Side-chain replacements in a minibinder against a Pragia fontium toxin

The target is a toxin from Pragia fontium, or possibly one domain of it.

Target sequence: MLKSKEVRLTPKAISDLENIYRYSHREFGQIKAERYIRCIDAALNKLADFPQLGIHYFHLAKDLMGYKVESHIVFYRVQHDVISVLRVLHKSMDYAEYIP

Starting minibinder sequence: ENEKELTEAVEAAERETGTRNFVPFAIAVIMLEGYIDGQRDRLSPEQLRRLERLLRKAKRKLARPAEEAEALAQ

Predicted starting complex, target first:
């Protein structure tokens, strides 16, 4: 088993998760919102062990990876011993507008 | 009770968040903020004050690692 990388969230990724939770809570209630955000947490833990699980989004940004979780994509970069989560965007969004 | 559980989850995550992995702490903070937003009308002023104080403290502790992650991502 490979050594897990550290997963860190950028301020925009944290804001994305806040917005996801807030929307889910409003539309589906607390239990489902908590379950959804924990699914994303579980995916982040999996990426810590296996950073290569995502696919390349190099057309959007240098070294950018994406991993689908439910209806969202976790956009991240692997840098040394750290995985930096840049954004967590709904699959229906125009990713180019939100990723510099 | 949900308030007590969330408060304990944030505090536990803060204690277990070392220097290396802040994701569980960030998730706990997000859930605490959502609880406050969803229960604002049902919380007493004293409960709200306590929870908002906890949230402010937790967000300050989370901000530095988040800024570091953004710097690494560039």
């Amino acid at each position: 088993m490979l050594k897990s990388k550290e997963v860190r969230l950028t301020p925009k990724a944290i804001s994305d998760l806040e917005n996801i939770y807030r929307y889910s809570h409003r539309e589906f209630g607390q239990i489902k919102a908590e379950r959804y955000i924990r699914c994303i947490d579980a995916a982040l833990n999996k990426l810590a062990d296996f950073p290569q699980l995502g696919i390349h989004y190099f057309h959007l940004a240098k070294d950018l990876m994406g991993y689908k979780v439910e209806s969202h994509i976790v956009f991240y970069r692997v840098q040394h011993d750290v995985i930096s989560v840049l954004r967590v965007l709904h699959k229906s969004m125009d990713y180019a507008e939100y990723i510099p | 009770e949900n308030e007590k559980e969330l408060t304990e989850a944030v505090e536990a995550a803060e204690r277990e968040t070392g220097t290396r992995n802040f994701v569980p702490f960030a998730i706990a903070v997000i859930m605490l903020e959502g609880y406050i937003d969803g229960q604002r009308d049902r919380l007493s002023p004293e409960q709200l004050r306590r929870l908002e104080r906890l949230l402010r403290k937790a967000k300050r502790k989370l901000a530095r690692p988040a800024e570091e992650a953004e710097a690494l991502a560039q």

All structures and outcomes described here are computed predictions, and none comes from an experiment.

The first mutant combines I27V and G34E, and is predicted to be harmless but no better. In the binder's second helix, the shorter Val27 keeps contact with target Ile37 but no longer reaches Asp41. The new glutamate lies against target Tyr21 and His25, which glycine only grazed, and forms a salt bridge with Arg22. Gains and losses may cancel, and the starting design remains the incumbent, the best design so far.

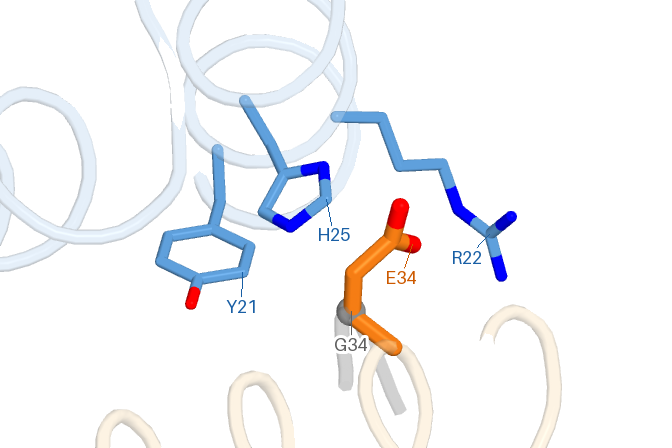
G34E beside target Tyr21, Arg22 and His25, with the old side chain gray, the new one orange and target residues blue. Dashes in these pictures mark polar contacts in a single prediction; some don't hold up in repeat predictions, and the text doesn't count them.

E68S with A69K ranks lower. In the incumbent's third helix, Glu68 pairs with target Arg8, while Ala69 rests on target Arg8 and Thr10 and makes a backbone hydrogen bond to Ser84. The mutant cannot be placed reliably, so its contacts are unknown. Removing an acid and adding a long, positive side chain near an arginine is a plausible cause.

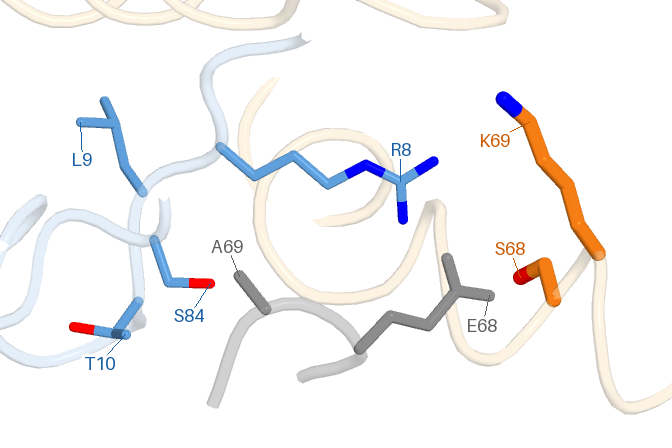
A69K and E68S, laid onto the earlier design's pose, with target Arg8, Leu9, Thr10 and Ser84.

The pair E1M and E33K is predicted to be helpful. Binder Met1 brushes target Gln30, Glu34 and Arg38, where glutamate had no steady partner. In the second helix, position 33 trades one like-charge neighbour for another: glutamate lay near target Glu18, and lysine lies near Arg22. Repulsion from Glu18 may be the costlier, though the two replacements are not separated here. Both are carried forward.

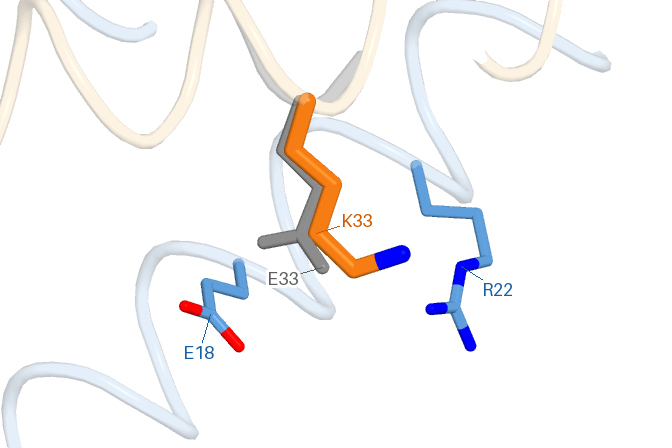
E33K with target Glu18 and Arg22.

V23M is predicted to strengthen binding greatly. In the second helix, valine touched target Val7, Leu9 and Leu44, and methionine keeps Val7 and Leu44. Other contacts shift: binder Ile30 exchanges target Tyr21 for Ile14, and binder Met1 gains backbone hydrogen bonds to target Gln30 and Glu34. A flexible, unbranched side chain may let the helix settle better on this hydrophobic patch. The mutant becomes the incumbent.

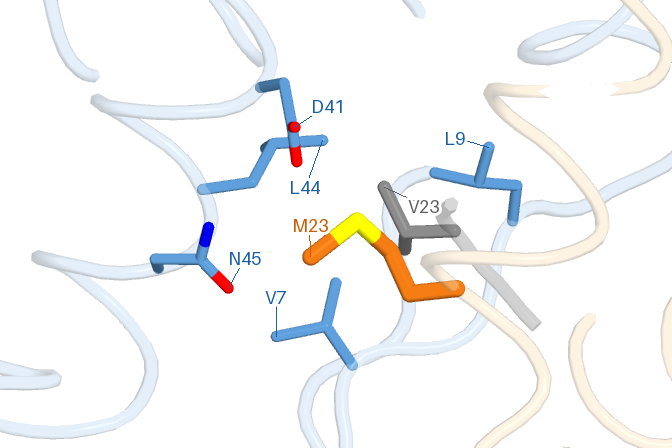
V23M among target Val7, Leu9, Asp41, Leu44 and Asn45.

With K33Q, predicted affinity is lower. Glutamine lies against target Glu18, as lysine did, and removes the like charge beside target Arg22. That relief brings no net benefit, which suggests that a positive charge near Glu18 is worth more than it costs. The binder keeps Lys33.

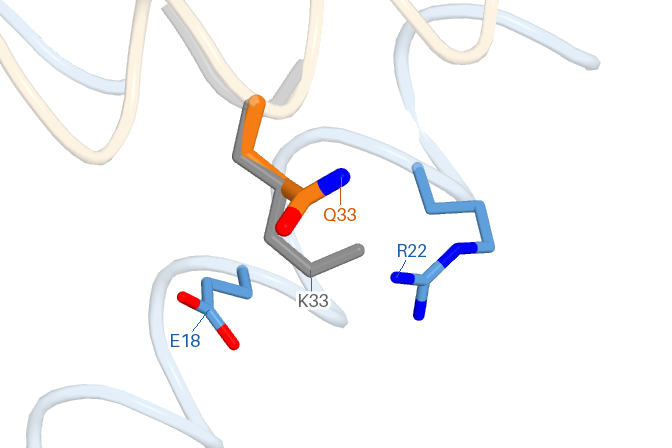
K33Q with target Glu18 and Arg22.

I27R is predicted to be very harmful. Binder Ile27 leaned on target Asp41, whereas arginine forms a salt bridge with that residue and also reaches Ile37. Nearby, however, binder Ile30, Met31 and Tyr35 lose target Ile14, Tyr21 and Gln30, respectively. The ion pair probably cannot repay the cost of fitting a long, charged group into a largely nonpolar helix face.

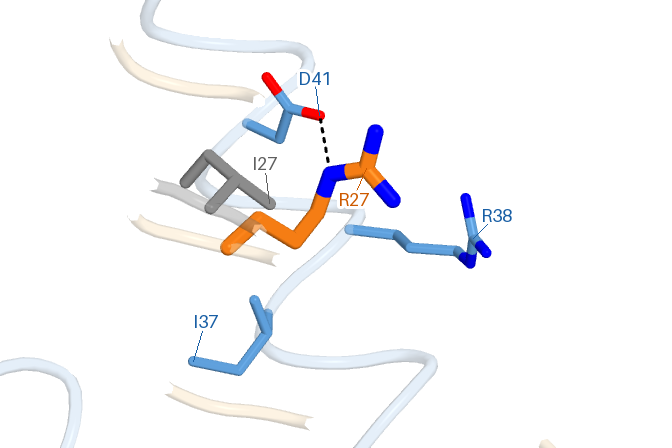
I27R beside target Ile37, Arg38 and Asp41.

For A66I with E70P, the predicted effect is negative. Binder Ala66 touched target Pro11, and binder Glu70 touched target Thr10 and Pro11. Neither new residue holds a steady contact, and binder Ala69 comes away from target Arg8 and Thr10. Proline lacks the amide hydrogen that a helix needs and may distort the third helix, although the bulkier isoleucine could also contribute.

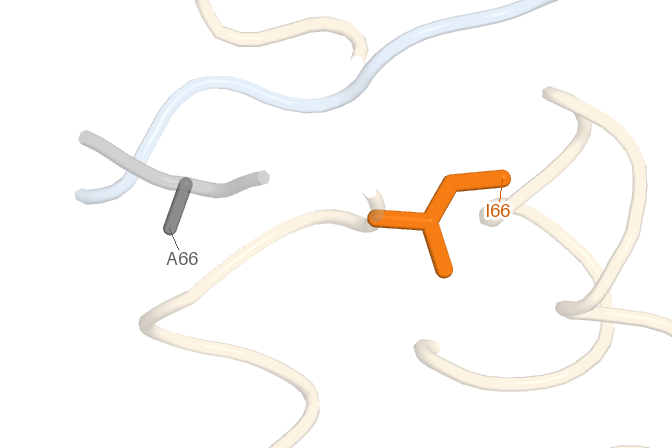
A66I, with the old binder laid onto the new pose and no target residue near enough to draw.

The mutant carrying N21Y and I30N ranks far lower. In the incumbent, the loop residue Asn21 only skims target Glu6, whereas Ile30 nestles against target Ile14, Leu17 and Glu18. The mutant's position on the target is too uncertain to interpret. A polar amide would suit the Ile14 and Leu17 surface poorly, but the tyrosine may share responsibility.

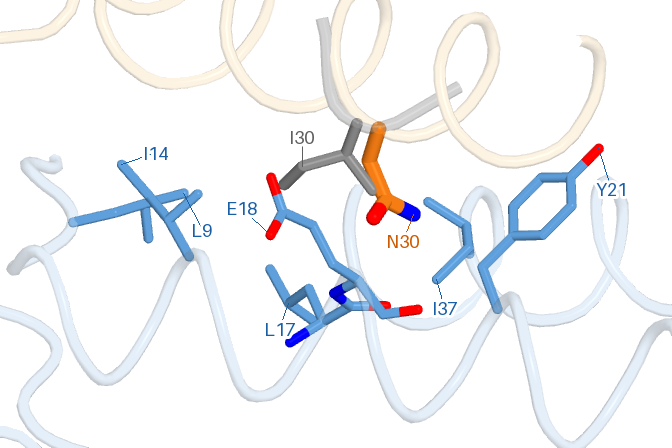
I30N, laid onto the earlier design's pose, with target Leu9, Ile14, Leu17, Glu18, Tyr21 and Ile37.

E70Q leaves predicted affinity about the same. Glutamine keeps the contact with target Thr10 and gives up the one with Pro11. Binder Glu70 has no salt bridge to the target, which may be why its charge is dispensable. The incumbent stands.

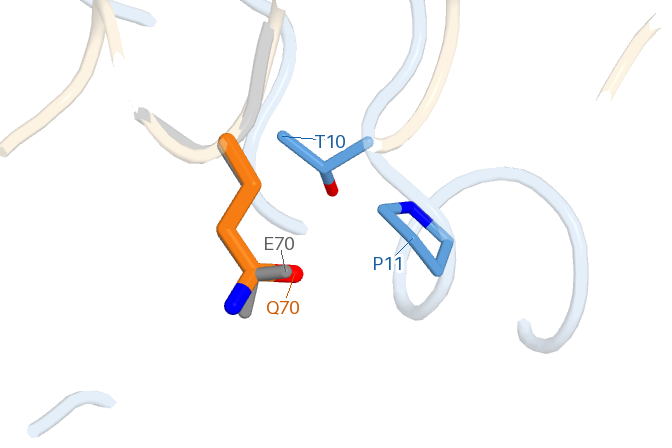
E70Q beside target Thr10 and Pro11.

With T7V and N21G together, predicted affinity is much higher. Binder position 7, in the first helix, has no lasting target contact before or after, and Gly21 skims target Glu6 just as asparagine did. Binder Ile27 regains target Ile37, but the contacts do not explain so large an effect. Glycine may ease the loop's turn, or valine may improve the binder's own packing. Both enter the incumbent.

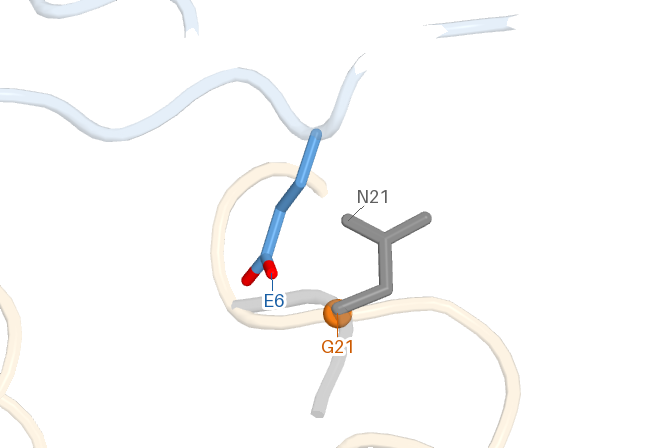
N21G near target Glu6.

K33E with E67D is predicted to weaken binding sharply. Binder Glu33 gains a salt bridge to target Arg22, but sets a negative charge beside target Glu18, where lysine had rested. Binder Tyr35 and Gln39 also lose their hold on target Gln30. Position 67 hardly meets target Pro11 with either acid, so the charge reversal is the likelier cause, in keeping with the earlier results at position 33.

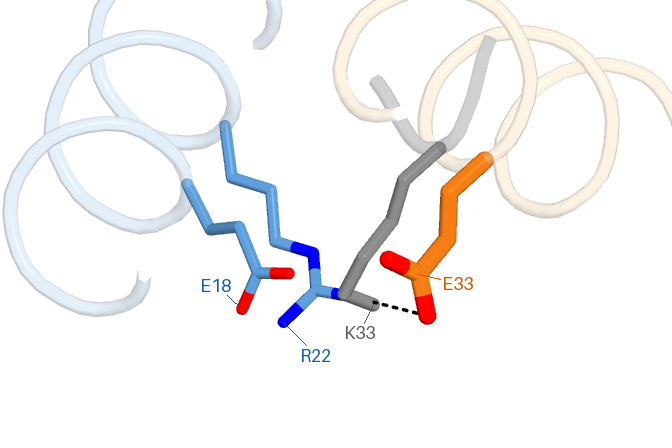
K33E with target Glu18 and Arg22.

The combination of A66I and L72K is predicted to be harmful. Binder Ile66 meets target Pro11 and Ile14, where alanine met Thr10 and Pro11. Lys72 preserves leucine's contact with target Val82 and its backbone hydrogen bond to Gln79, but brings a positive charge near target Arg8, which loses its salt bridge with binder Glu68. Either bulk or repulsion could unsettle the third helix.

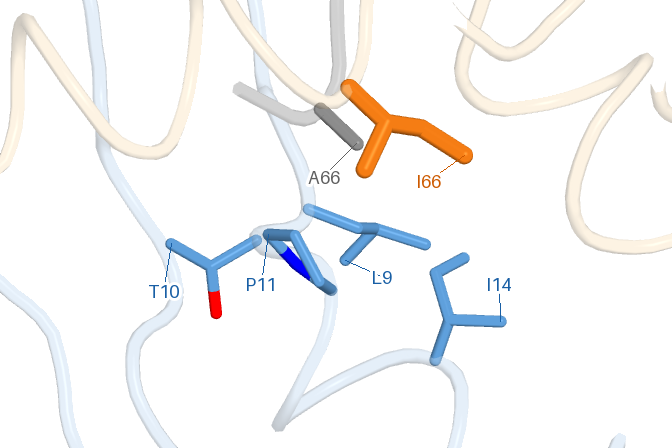
A66I among target Leu9, Thr10, Pro11 and Ile14.

M23I ranks far lower. Isoleucine retains target Val7 and Leu44 and adds Leu9, the same partners that valine had. Binder Ile30 shifts from target Ile14 back to Tyr21, and binder Tyr35 and Gln39 part from target Gln30. Isoleucine and valine both branch at the beta carbon, next to the backbone, so the site appears to select for shape among hydrophobic side chains.

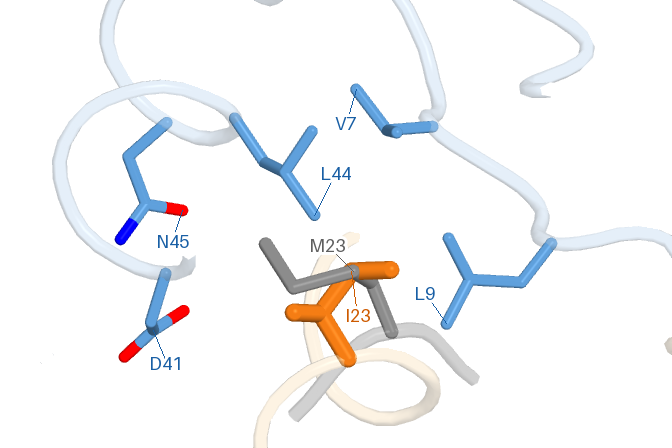
M23I among target Val7, Leu9, Asp41, Leu44 and Asn45.

M31L is predicted to be harmless, with no gain. Leucine in the second helix covers the same target residues as methionine: Tyr21, Glu34 and Ile37. A nonpolar side chain of similar size seems to serve equally well, and the incumbent keeps Met31.

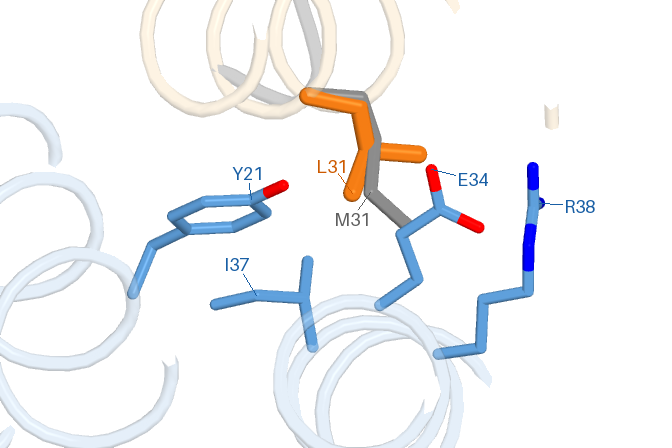
M31L with target Tyr21, Glu34, Ile37 and Arg38.

M1E and M23V, which restore two starting residues, have a strongly negative predicted effect. Binder Glu1 lacks the backbone hydrogen bonds that Met1 made to target Gln30 and Glu34. Val23 touches target Val7 and Leu9 but falls short of Leu44. The result agrees with the preference for methionine at 23, while leaving the share of position 1 unresolved.

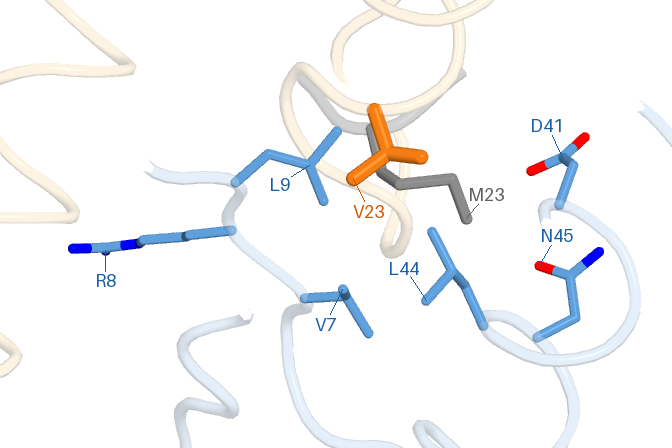
M23V among target Val7, Arg8, Leu9, Asp41, Leu44 and Asn45.

E70F ranks about level with the incumbent and is not retained. Like glutamine, phenylalanine stays on target Thr10 and releases Pro11, which binder Glu67 now contacts. Binder Leu72 loses its backbone hydrogen bond to target Gln79 at no evident net cost. Position 70 appears to accept quite different side chains.

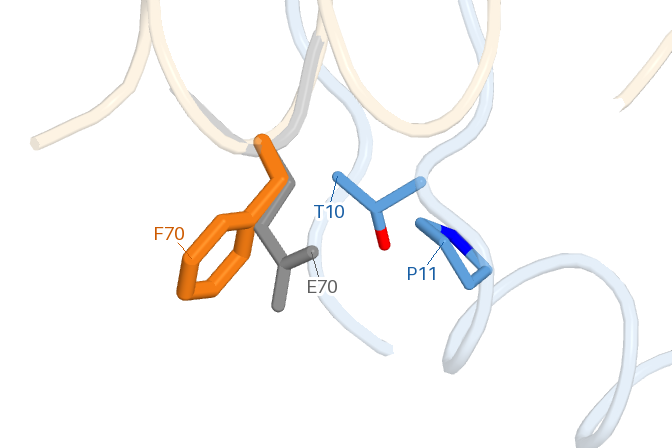
E70F beside target Thr10 and Pro11.

M31F with G34F gives much lower predicted affinity. Binder Phe31 keeps methionine's partners, while Phe34 spreads over target Glu18, Tyr21 and Arg22, where glycine scarcely reached Tyr21. Farther off, binder Met23 leaves target Val7, and binder Met1 loses its hydrogen bond to target Gln30. Two rings a helical turn apart may crowd the surface around Tyr21 and displace the helix.

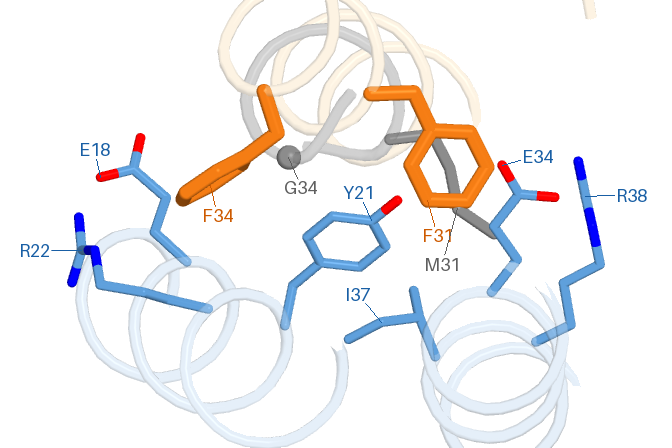
M31F and G34F with target Glu18, Tyr21, Arg22, Glu34, Ile37 and Arg38.

Together, M23I and K33E are predicted to weaken binding greatly. Binder Ile23 touches target Val7 and Leu44, as methionine did, and binder Glu33 again pairs with target Arg22 while lying close to Glu18. The contacts of binder Ile30 with target Ile14, and of binder Tyr35 and Gln39 with target Gln30, vanish once more. M23I is very costly alone, and the salt bridge does not rescue it.

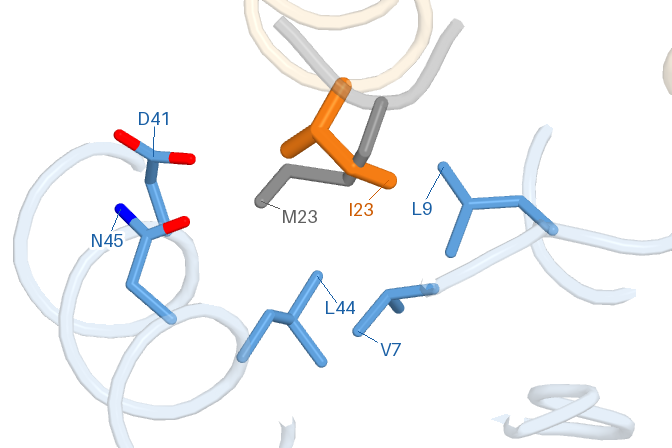
M23I with target Val7, Leu9, Asp41, Leu44 and Asn45.

For D37N with K59E, the predicted effect is neutral. Binder Asp37 had a salt bridge with target Arg22, and binder Lys59 had one with target Glu18. Both disappear, and the new Glu59 places a like charge near Glu18. Binder Lys33 now forms a salt bridge with that target residue, which may compensate. The incumbent is unchanged.

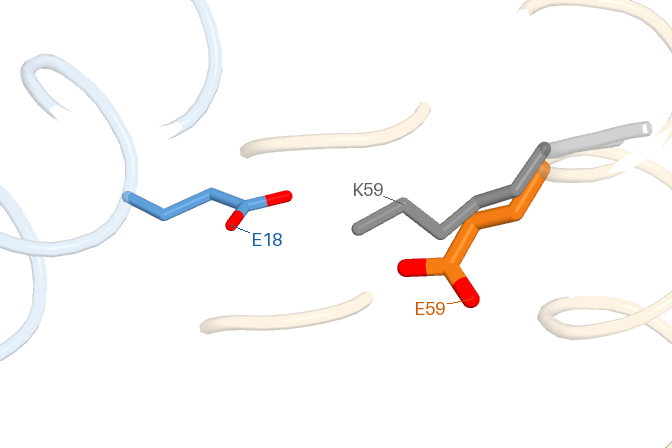
K59E near target Glu18.

The best design overall carries E1M, T7V, N21G, V23M and E33K. It ranks far higher than the start, and its interface is predicted with confidence.

Final sequence: MNEKELVEAVEAAERETGTRGFMPFAIAVIMLKGYIDGQRDRLSPEQLRRLERLLRKAKRKLARPAEEAEALAQ

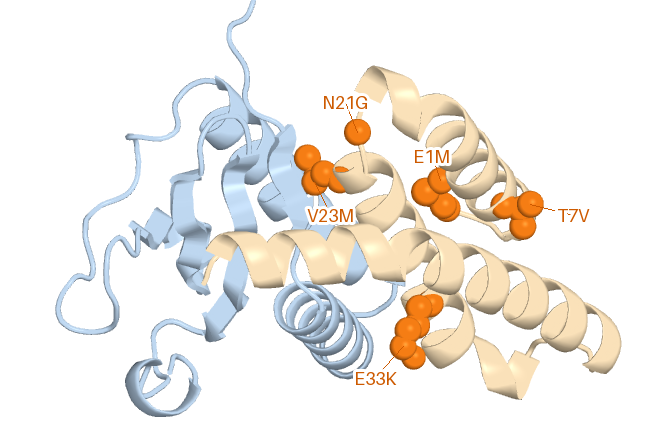
The final complex, with the target pale blue, the binder pale orange and side chains that differ from the start as orange spheres.

The predictions favor a binder whose second helix presents a nonpolar face of the proper shape. Methionine at 23, against target Val7 and Leu44, does far better than valine or isoleucine. Isoleucines at 27 and 30 cover target Ile37, Ile14 and Leu17, and either methionine or leucine suits 31, beside target Tyr21. At 33, next to target Glu18, lysine is preferred to glutamine and apparently to glutamate. Binder Val7 and Gly21 are favored as a pair despite making little or no contact, and Met1 reaches target Gln30 and Glu34, though its separate worth is unknown.

Along the third helix, the predictions favor keeping alanines at 66 and 69 against the target's Arg8 to Pro11 stretch, glutamate at 68 opposite target Arg8, and leucine at 72 on target Val82, although this evidence comes from paired replacements. Position 70 accepts glutamate, glutamine or phenylalanine. The clearest things to avoid are beta branching at 23 and arginine at 27. Paired replacements also warn against a polar residue at 30, aromatic rings at both 31 and 34, proline in the third helix and added positive charge near target Arg8. In these predictions, a new salt bridge or an extra contact is a poor guide to improvement, and the fit of the second helix appears to matter more.